The target is a transposase from Bacillaceae, possibly a single domain of it.

Target sequence: MTPFGAKTQTAKLAAKQMLKNIQRIGRVAWDRTVRQYVDKLPISKSAKSTLKKYIAYQSLTEVLNVVIDFSGTITNALSKQFQKMGCPAWLADMAARALVTLLL

Starting antibody Fv, with VH and VL each numbered sequentially: VH: EVQLLESGPELVRLGASVKVSCKASGYTFTNSFMYWVKQSHGKSLEWIGYIDPEYGRTSYNQKFKGKATLTVDKSSSTAFMHLNSLTSEDSAVYYCAREPTYDYDDYGDEYWGQGTSVTVSS VL: DIVMTQAAPSVPVTPGESVSISCRSSKSLPPIGGKSLLYWFLQRPGQSPQLLIYRASNRASGVPDRFSGSGSGTAFTLRISKVEAEDVGVYYCMQLRYLPDTFGGGTKLDVK

Predicted complex (target, then binder):
Amino acid sequence: MTPFGAKTQTAKLAAKQMLKNIQRIGRVAWDRTVRQYVDKLPISKSAKSTLKKYIAYQSLTEVLNVVIDFSGTITNALSKQFQKMGCPAWLADMAARALVTLLL
Amino acid sequence: EVQLLESGPELVRLGASVKVSCKASGYTFTNSFMYWVKQSHGKSLEWIGYIDPEYGRTSYNQKFKGKATLTVDKSSSTAFMHLNSLTSEDSAVYYCAREPTYDYDDYGDEYWGQGTSVTVSS
Amino acid sequence: DIVMTQAAPSVPVTPGESVSISCRSSKSLPPIGGKSLLYWFLQRPGQSPQLLIYRASNRASGVPDRFSGSGSGTAFTLRISKVEAEDVGVYYCMQLRYLPDTFGGGTKLDVK
Repeated sequence: MTPFGAKTQTAKLAAKQMLKNIQRIGRVAWDRTVRQYVDKLPISKSAKSTLKKYIAYQSLTEVLNVVIDFSGTITNALSKQFQKMGCPAWLADMAARALVTLLL
Repeated sequence: EVQLLESGPELVRLGASVKVSCKASGYTFTNSFMYWVKQSHGKSLEWIGYIDPEYGRTSYNQKFKGKATLTVDKSSSTAFMHLNSLTSEDSAVYYCAREPTYDYDDYGDEYWGQGTSVTVSS
Repeated sequence: DIVMTQAAPSVPVTPGESVSISCRSSKSLPPIGGKSLLYWFLQRPGQSPQLLIYRASNRASGVPDRFSGSGSGTAFTLRISKVEAEDVGVYYCMQLRYLPDTFGGGTKLDVK
């Protein structure tokens, strides 16, 4: 058994937990949580808008159902998937870290 | 209006298998996770696992891994639980349950099946 | 696995009295989006469980306002004011914060 922080959990285990957590709190509560968290970040207004879009309930649900099959850590899997969707790498990393913080 | 209708009581032999069905109606079947619960006579409830009907993905309580298999048939809006290698400890009432949806409405409507009694005999 | 403990297996009450039912978790259940993923169910004799309280403090549809839930972290309480005869049954807490989901052992409300 190796002690891992939430950032180093496998994509499969973490994605299952994240999916259950967002389903259990629902779209309205999750999207509000995203707005509150992202609005406090020291990034541009346009970057905030983009980040909210990528991690909002519907987008995140689709992303998690893809990354659940990735090898590697949840953080790397999320970042790679957001980048494949057109998210710049620095923002994709920020999105992945936000999701680990908020859902794990 | 939401209804989960489980299959009828089962009397089965030691070592056999059983498949319990849970027919959903009154909502969009793929929008909610379905979970299964065991209740042995006079005992508490035990969570078996869930299935995401949209993707067929499951997660099991480790106690039931290898014992229970959860599947769905989207075309009939039906969830299934297969129990293998039955022993007397598997005799129980088994429930299917749908997690409530919380999108715009705080109605946490209950969505439990009526329960399926499984009795394992020698 | 998170163990949910309901210390009282049975609580006798007289109609019209108020009662509190306790539930403690072996690990803190931190909220997500301000919501504690802790539910309360009632199972009346011969029936399926029914949801009473979701997210620690929200009443499910059709549940009278004499039922209320509170708590956070590791300690949660279901309060029933002015108990009625039909409140008889077994009350279960359930945590949904961490997989696998787990139930408490139940508290039977014995209405005299």

All structures and effects on binding described here are computed predictions, not measurements.

## Trial 1: VH S59G and VL K35I

There is reason to expect that VH S59G with VL K35I makes binding much stronger. VL K35, in CDR-L1, sits near target R32, placing two positive charges together. Isoleucine removes that charge and rests against target I25. VH position 59 only grazes target K16, whether serine or glycine. Trading repulsion for hydrophobic contact is the likelier explanation, although neither mutation is tested alone. Both enter the running best.

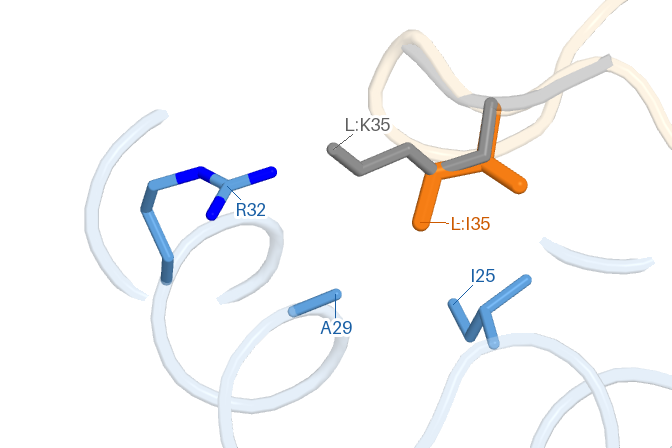
VL K35I near target I25, A29 and R32, with the old side chain gray, the new one orange and target residues blue. Here and below, any dashes link polar atoms that lie close in one sampled model; the description keeps to bonds found in a majority of the models.

## Trial 2: VH T101P and VL I35V

VH T101P and VL I35V may render the binder far less potent than the running best in predicted binding. Before the change, VH T101 lies against target Q23 and VL I35 against target I25; afterward, no reliable bound arrangement emerges. Proline could distort CDR-H3 by constraining its backbone, while the shorter valine might not reach I25. Neither mutation is kept.

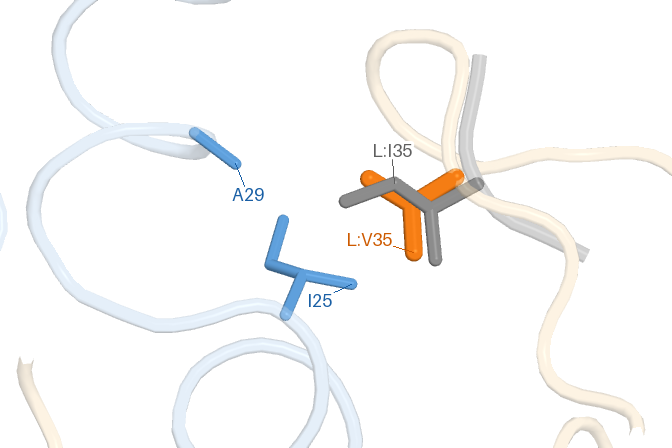
VL I35V near target I25 and A29.

## Trial 3: VL G33A and VL S36N

If VL G33A and VL S36N are applied, binding is predicted to stay about flat. VL G33 makes a backbone hydrogen bond to target R32, which alanine exchanges for packing against target T33. VL position 36 has no consistent partner in either form. Elsewhere, VH R57 adds a hydrogen bond to target N65. These shifts appear to balance, and the running best stands.

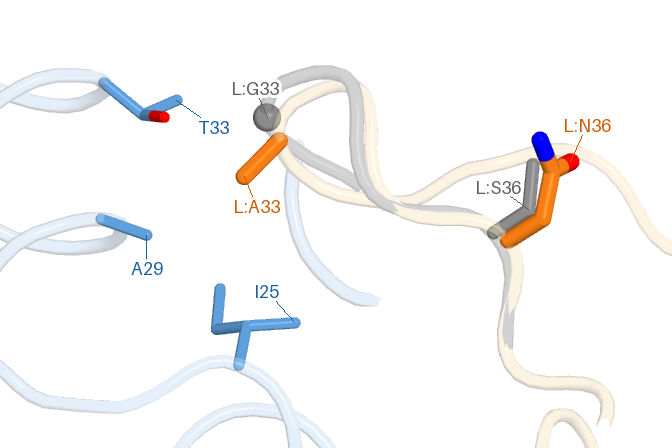
VL G33A and VL S36N near target I25, A29 and T33.

## Trial 4: VH E99D and VH D103Y

VH E99D with VH D103Y is expected to make binding much weaker. VH E99, in CDR-H3, forms salt bridges with both target K20 and R24. The shorter aspartate holds only R24, while VL D101 takes up K20. Tyrosine at VH 103 packs against target R27, which the aspartate only brushed, but removes a negative charge near that arginine. Either change could spoil the electrostatic fit, and both are dropped.

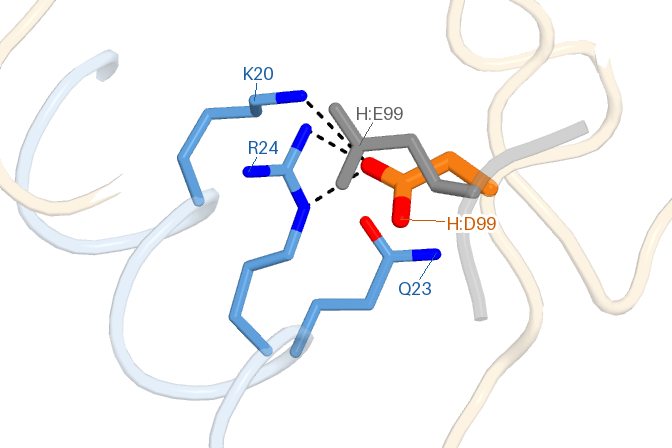
VH E99D near target K20, Q23 and R24.

## Trial 5: VL L96V and VL D101N

VL L96V and VL D101N may make the binder more potent in predicted binding. In CDR-L3, valine preserves the packing against target R24 but loses the backbone hydrogen bond to it. Asparagine gives up the R24 salt bridge and lightly touches target K20. Meanwhile, VH E110 forms a salt bridge with R24, VH E99 packs against it, and VH R57 gains a hydrogen bond to target N65. The arginine may be better accommodated by these VH partners. Both mutations are carried forward.

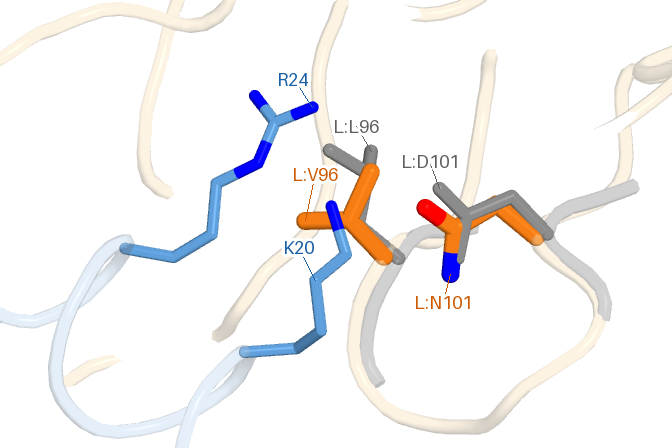
VL L96V and VL D101N near target K20 and R24.

## Trial 6: VH D103E and VL L37E

If VH D103E and VL L37E are introduced, predicted binding falls sharply. In the running best, VH D103 forms a salt bridge with target R27, and VL L37 lies against target R24 and I25. The variant cannot be docked convincingly. Glutamate preserves the charge at VH 103 but changes its reach; at VL 37 it puts a charge beside a hydrophobic side chain, plausibly the greater cost. The pair is discarded.

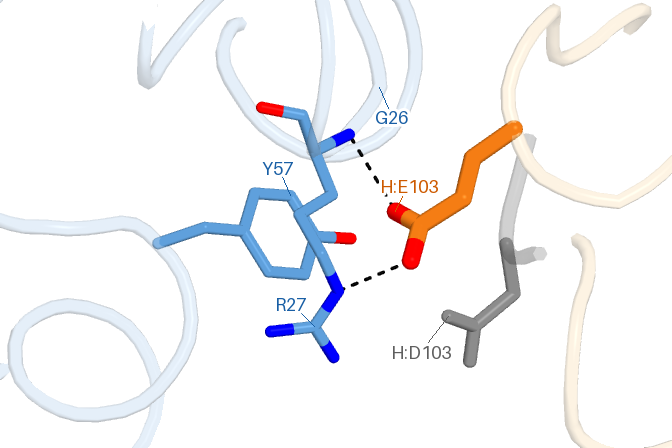
VH D103E near target G26, R27 and Y57.

## Trial 7: VH F33G and VH Y102R

There is reason to expect that VH F33G with VH Y102R weakens binding greatly. VH F33, in CDR-H1, packs against target K20 and Q23, and VH Y102 covers target R24 and G26. With both rings gone, the placement of the binder becomes uncertain. Glycine probably leaves a gap, and arginine brings positive charge to an already basic surface. Neither is retained.

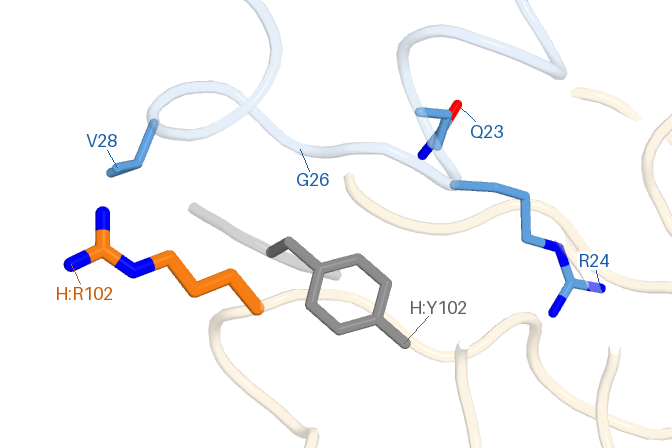
VH Y102R, overlaid on the earlier design's pose, near target Q23, R24, G26 and V28.

## Trial 8: VH Y50H and VH Y102F

VH Y50H and VH Y102F may leave the binder far less potent, according to the prediction. Both substitutions look conservative, yet no dependable complex results. VH Y50 lies against target K20, and the smaller, more polar histidine may cover the lysine poorly. Phenylalanine removes only a hydroxyl from the ring beside target R24 and G26. The earlier contacts do not reveal which change matters, and both are set aside.

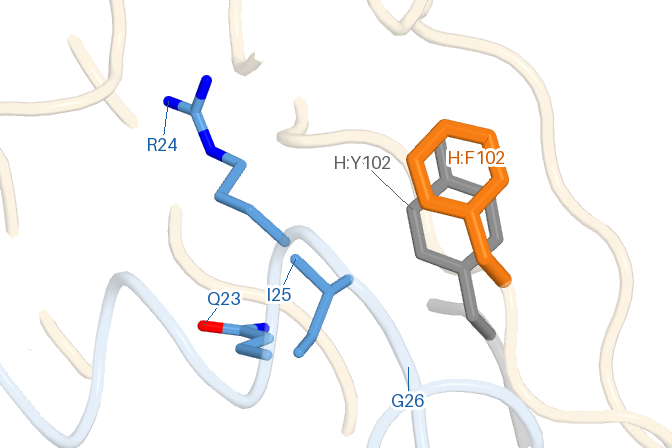
VH Y102F near target Q23, R24, I25 and G26.

## Trial 9: VL I32E

If VL I32E is applied, binding is predicted to drop steeply. VL I32 nestles among target N21, I25, W30 and L103, a largely hydrophobic patch. With glutamate there, no credible binding geometry is found. This single mutation isolates the position, and the likely penalty is burying a carboxylate with no countercharge in the patch. Isoleucine stays.

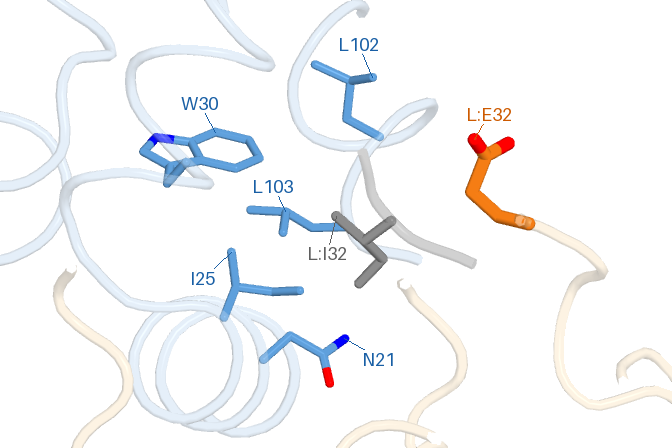
VL I32E, overlaid on the earlier design's pose, near target N21, I25, W30, L102 and L103.

## Trial 10: VH E110F and VL L99D

VH E110F with VL L99D is expected to make binding far weaker. Phenylalanine cannot maintain the salt bridge from VH E110 to target R24. VL L99 packs along target K16, Q17 and K20, and its backbone hydrogen-bonds to Q17. Aspartate might seem suited to the lysines, but offers little surface for their aliphatic stems. The variant has no trustworthy pose and is not kept.

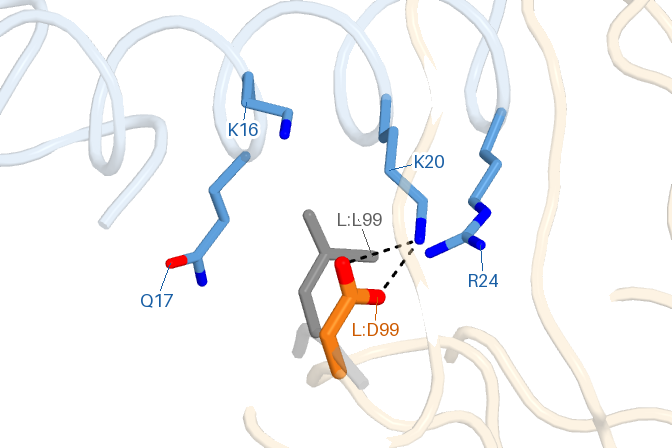
VL L99D near target K16, Q17, K20 and R24.

## Trial 11: VH G59A and VH Y102G

VH G59A and VH Y102G may leave predicted potency about equal to that of the running best. VH position 59 still just skims target K16. Glycine at VH 102 forfeits packing on target R24 and G26 but makes a backbone-to-backbone hydrogen bond with target Q23. Target K20 gains packing from VH E99 and a hydrogen bond from VL N101, while VL L37 loses contact with R24.

The tyrosine thus seems dispensable here, perhaps because glycine lets the loop adjust. This casts more suspicion on VH F33G and VH Y50H in the earlier pairs. The running best is unchanged.

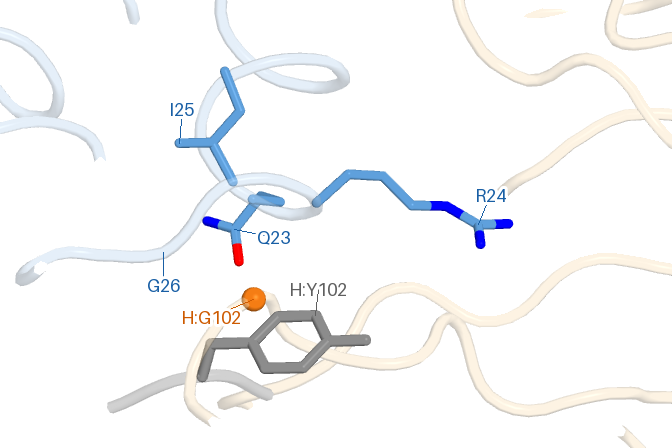
VH Y102G near target Q23, R24, I25 and G26.

## Trial 12: VH T58D

If VH T58D is applied, predicted binding goes up. This CDR-H2 position hydrogen-bonds to target K16 through its backbone both before and after, so its direct contact does not explain the gain. Elsewhere, VL N101 acquires a hydrogen bond to target K20. The added negative charge may complement the basic helix at longer range, although no new salt bridge appears. The mutation joins the running best.

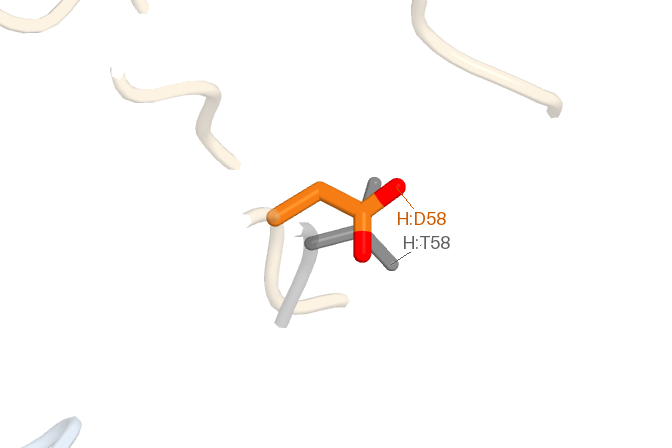
VH T58D, with no target residue close enough to be drawn.

## Trial 13: VH Y35T and VL L99Q

There is reason to expect that VH Y35T with VL L99Q makes binding much weaker. VH position 35 is only marginally in contact with target R24 in either form. Glutamine at VL 99 merely brushes target K16, Q17 and K20, losing leucine's packing and the backbone hydrogen bond. VH P100 also loses contact with R24 and VL N101 its bond to K20, although VL R55 gains packing on target I25. Both polar replacements tried at VL 99 accompany large losses, suggesting a preference for hydrophobic bulk. The pair is dropped.

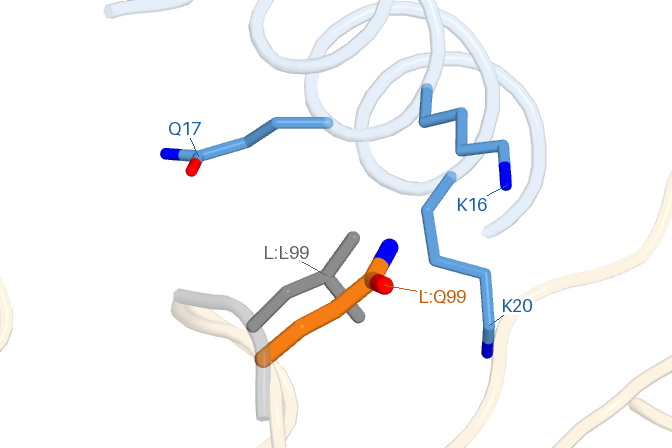
VL L99Q near target K16, Q17 and K20.

## Trial 14: VH Y55W and VL L37Q

VH Y55W and VL L37Q may render the binder far less potent in the model, which finds no convincing complex. VH Y55 rests on target N65, where tryptophan could be too bulky. Glutamine replaces the leucine lying against target R24 and I25. It is uncharged, unlike the earlier glutamate, so polarity itself may be unwelcome at VL 37, though neither replacement is tested alone. The running best remains.

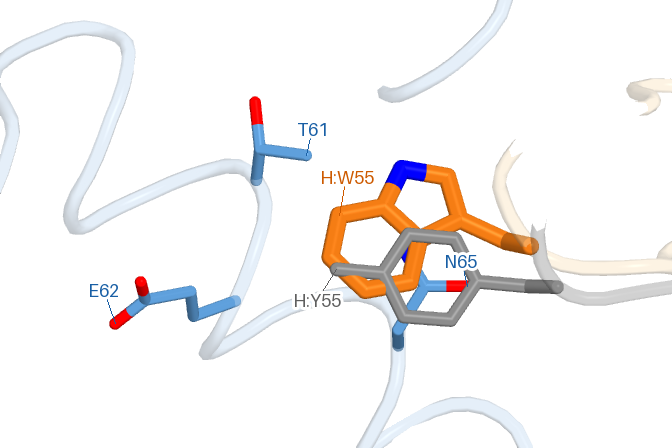
VH Y55W, overlaid on the earlier design's pose, near target T61, E62 and N65.

## Trial 15: VH E99D and VH D103N

If VH E99D and VH D103N are applied, binding is expected to go down. This time aspartate at VH 99 keeps both salt bridges, so failure to reach target K20 cannot explain both E99D results. Asparagine at VH 103 retains a hydrogen bond to the target R27 backbone and adds one to target Y57, but loses the V28 backbone bond and R27 packing.

VL R55 gains contact with target I25, but R24 loses VH P100 and VH E110 as partners, and K20 loses VL N101. A disturbed network around these basic residues may explain the decline. Neither mutation is kept.

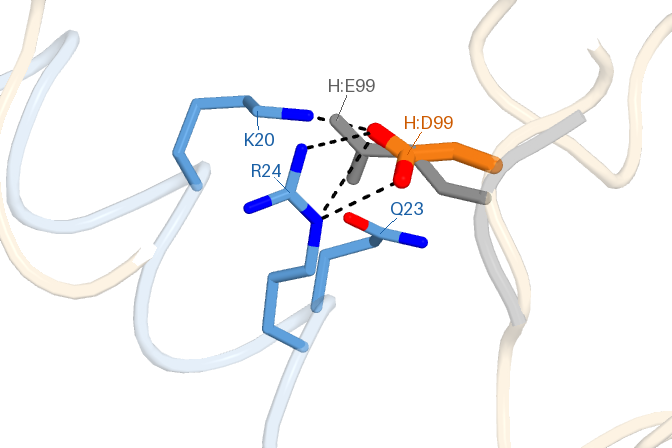
VH E99D near target K20, Q23 and R24.

## The final design and what the target favors

The overall best comes from trial 12 and carries VH T58D and S59G with VL K35I, L96V and D101N. Its interface is confidently modelled, and it is predicted to bind far more strongly than the starting design.

Final sequence: VH: EVQLLESGPELVRLGASVKVSCKASGYTFTNSFMYWVKQSHGKSLEWIGYIDPEYGRDGYNQKFKGKATLTVDKSSSTAFMHLNSLTSEDSAVYYCAREPTYDYDDYGDEYWGQGTSVTVSS VL: DIVMTQAAPSVPVTPGESVSISCRSSKSLPPIGGISLLYWFLQRPGQSPQLLIYRASNRASGVPDRFSGSGSGTAFTLRISKVEAEDVGVYYCMQVRYLPNTFGGGTKLDVK

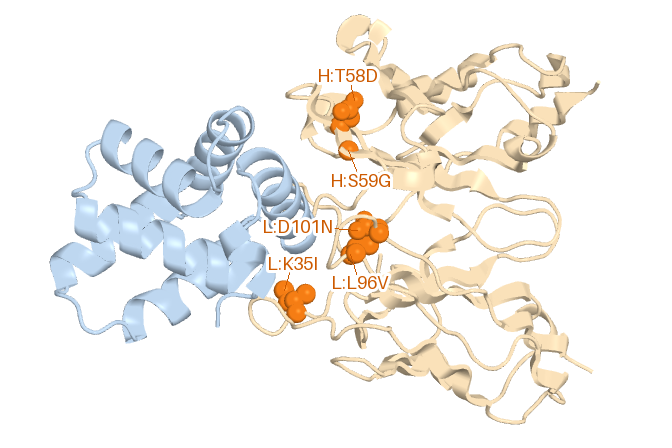
The final complex, with the target pale blue, the binder pale orange and side chains that differ from the start as orange spheres.

The predictions favor meeting target K20 and R24 with both charge and packing. Glutamates at VH 99 and 110 supply the salt bridges, while aromatic VH F33 and Y50 and aliphatic VL L37, V96 and L99 lie along the two side chains. Aspartate is favored at VH 58 and, less certainly, at VH 103. Acid is not helpful everywhere, however, and the best design has neutral asparagine at VL 101.

Around target I25, the predictions favor hydrophobic residues, with isoleucine at VL 32 and 35. VL R55 binds the target backbone there, and VH Y55 and R57 hold the separate patch at target N65, I68 and D69. VL 33 and 36 and VH 59 appear to tolerate small changes, and VH 102 can accept glycine.

The changes to avoid are a charge at VL 32 and, on the evidence of paired mutations, positive charge near target R32, polar residues at VL 37 or 99, and shortening VH E99.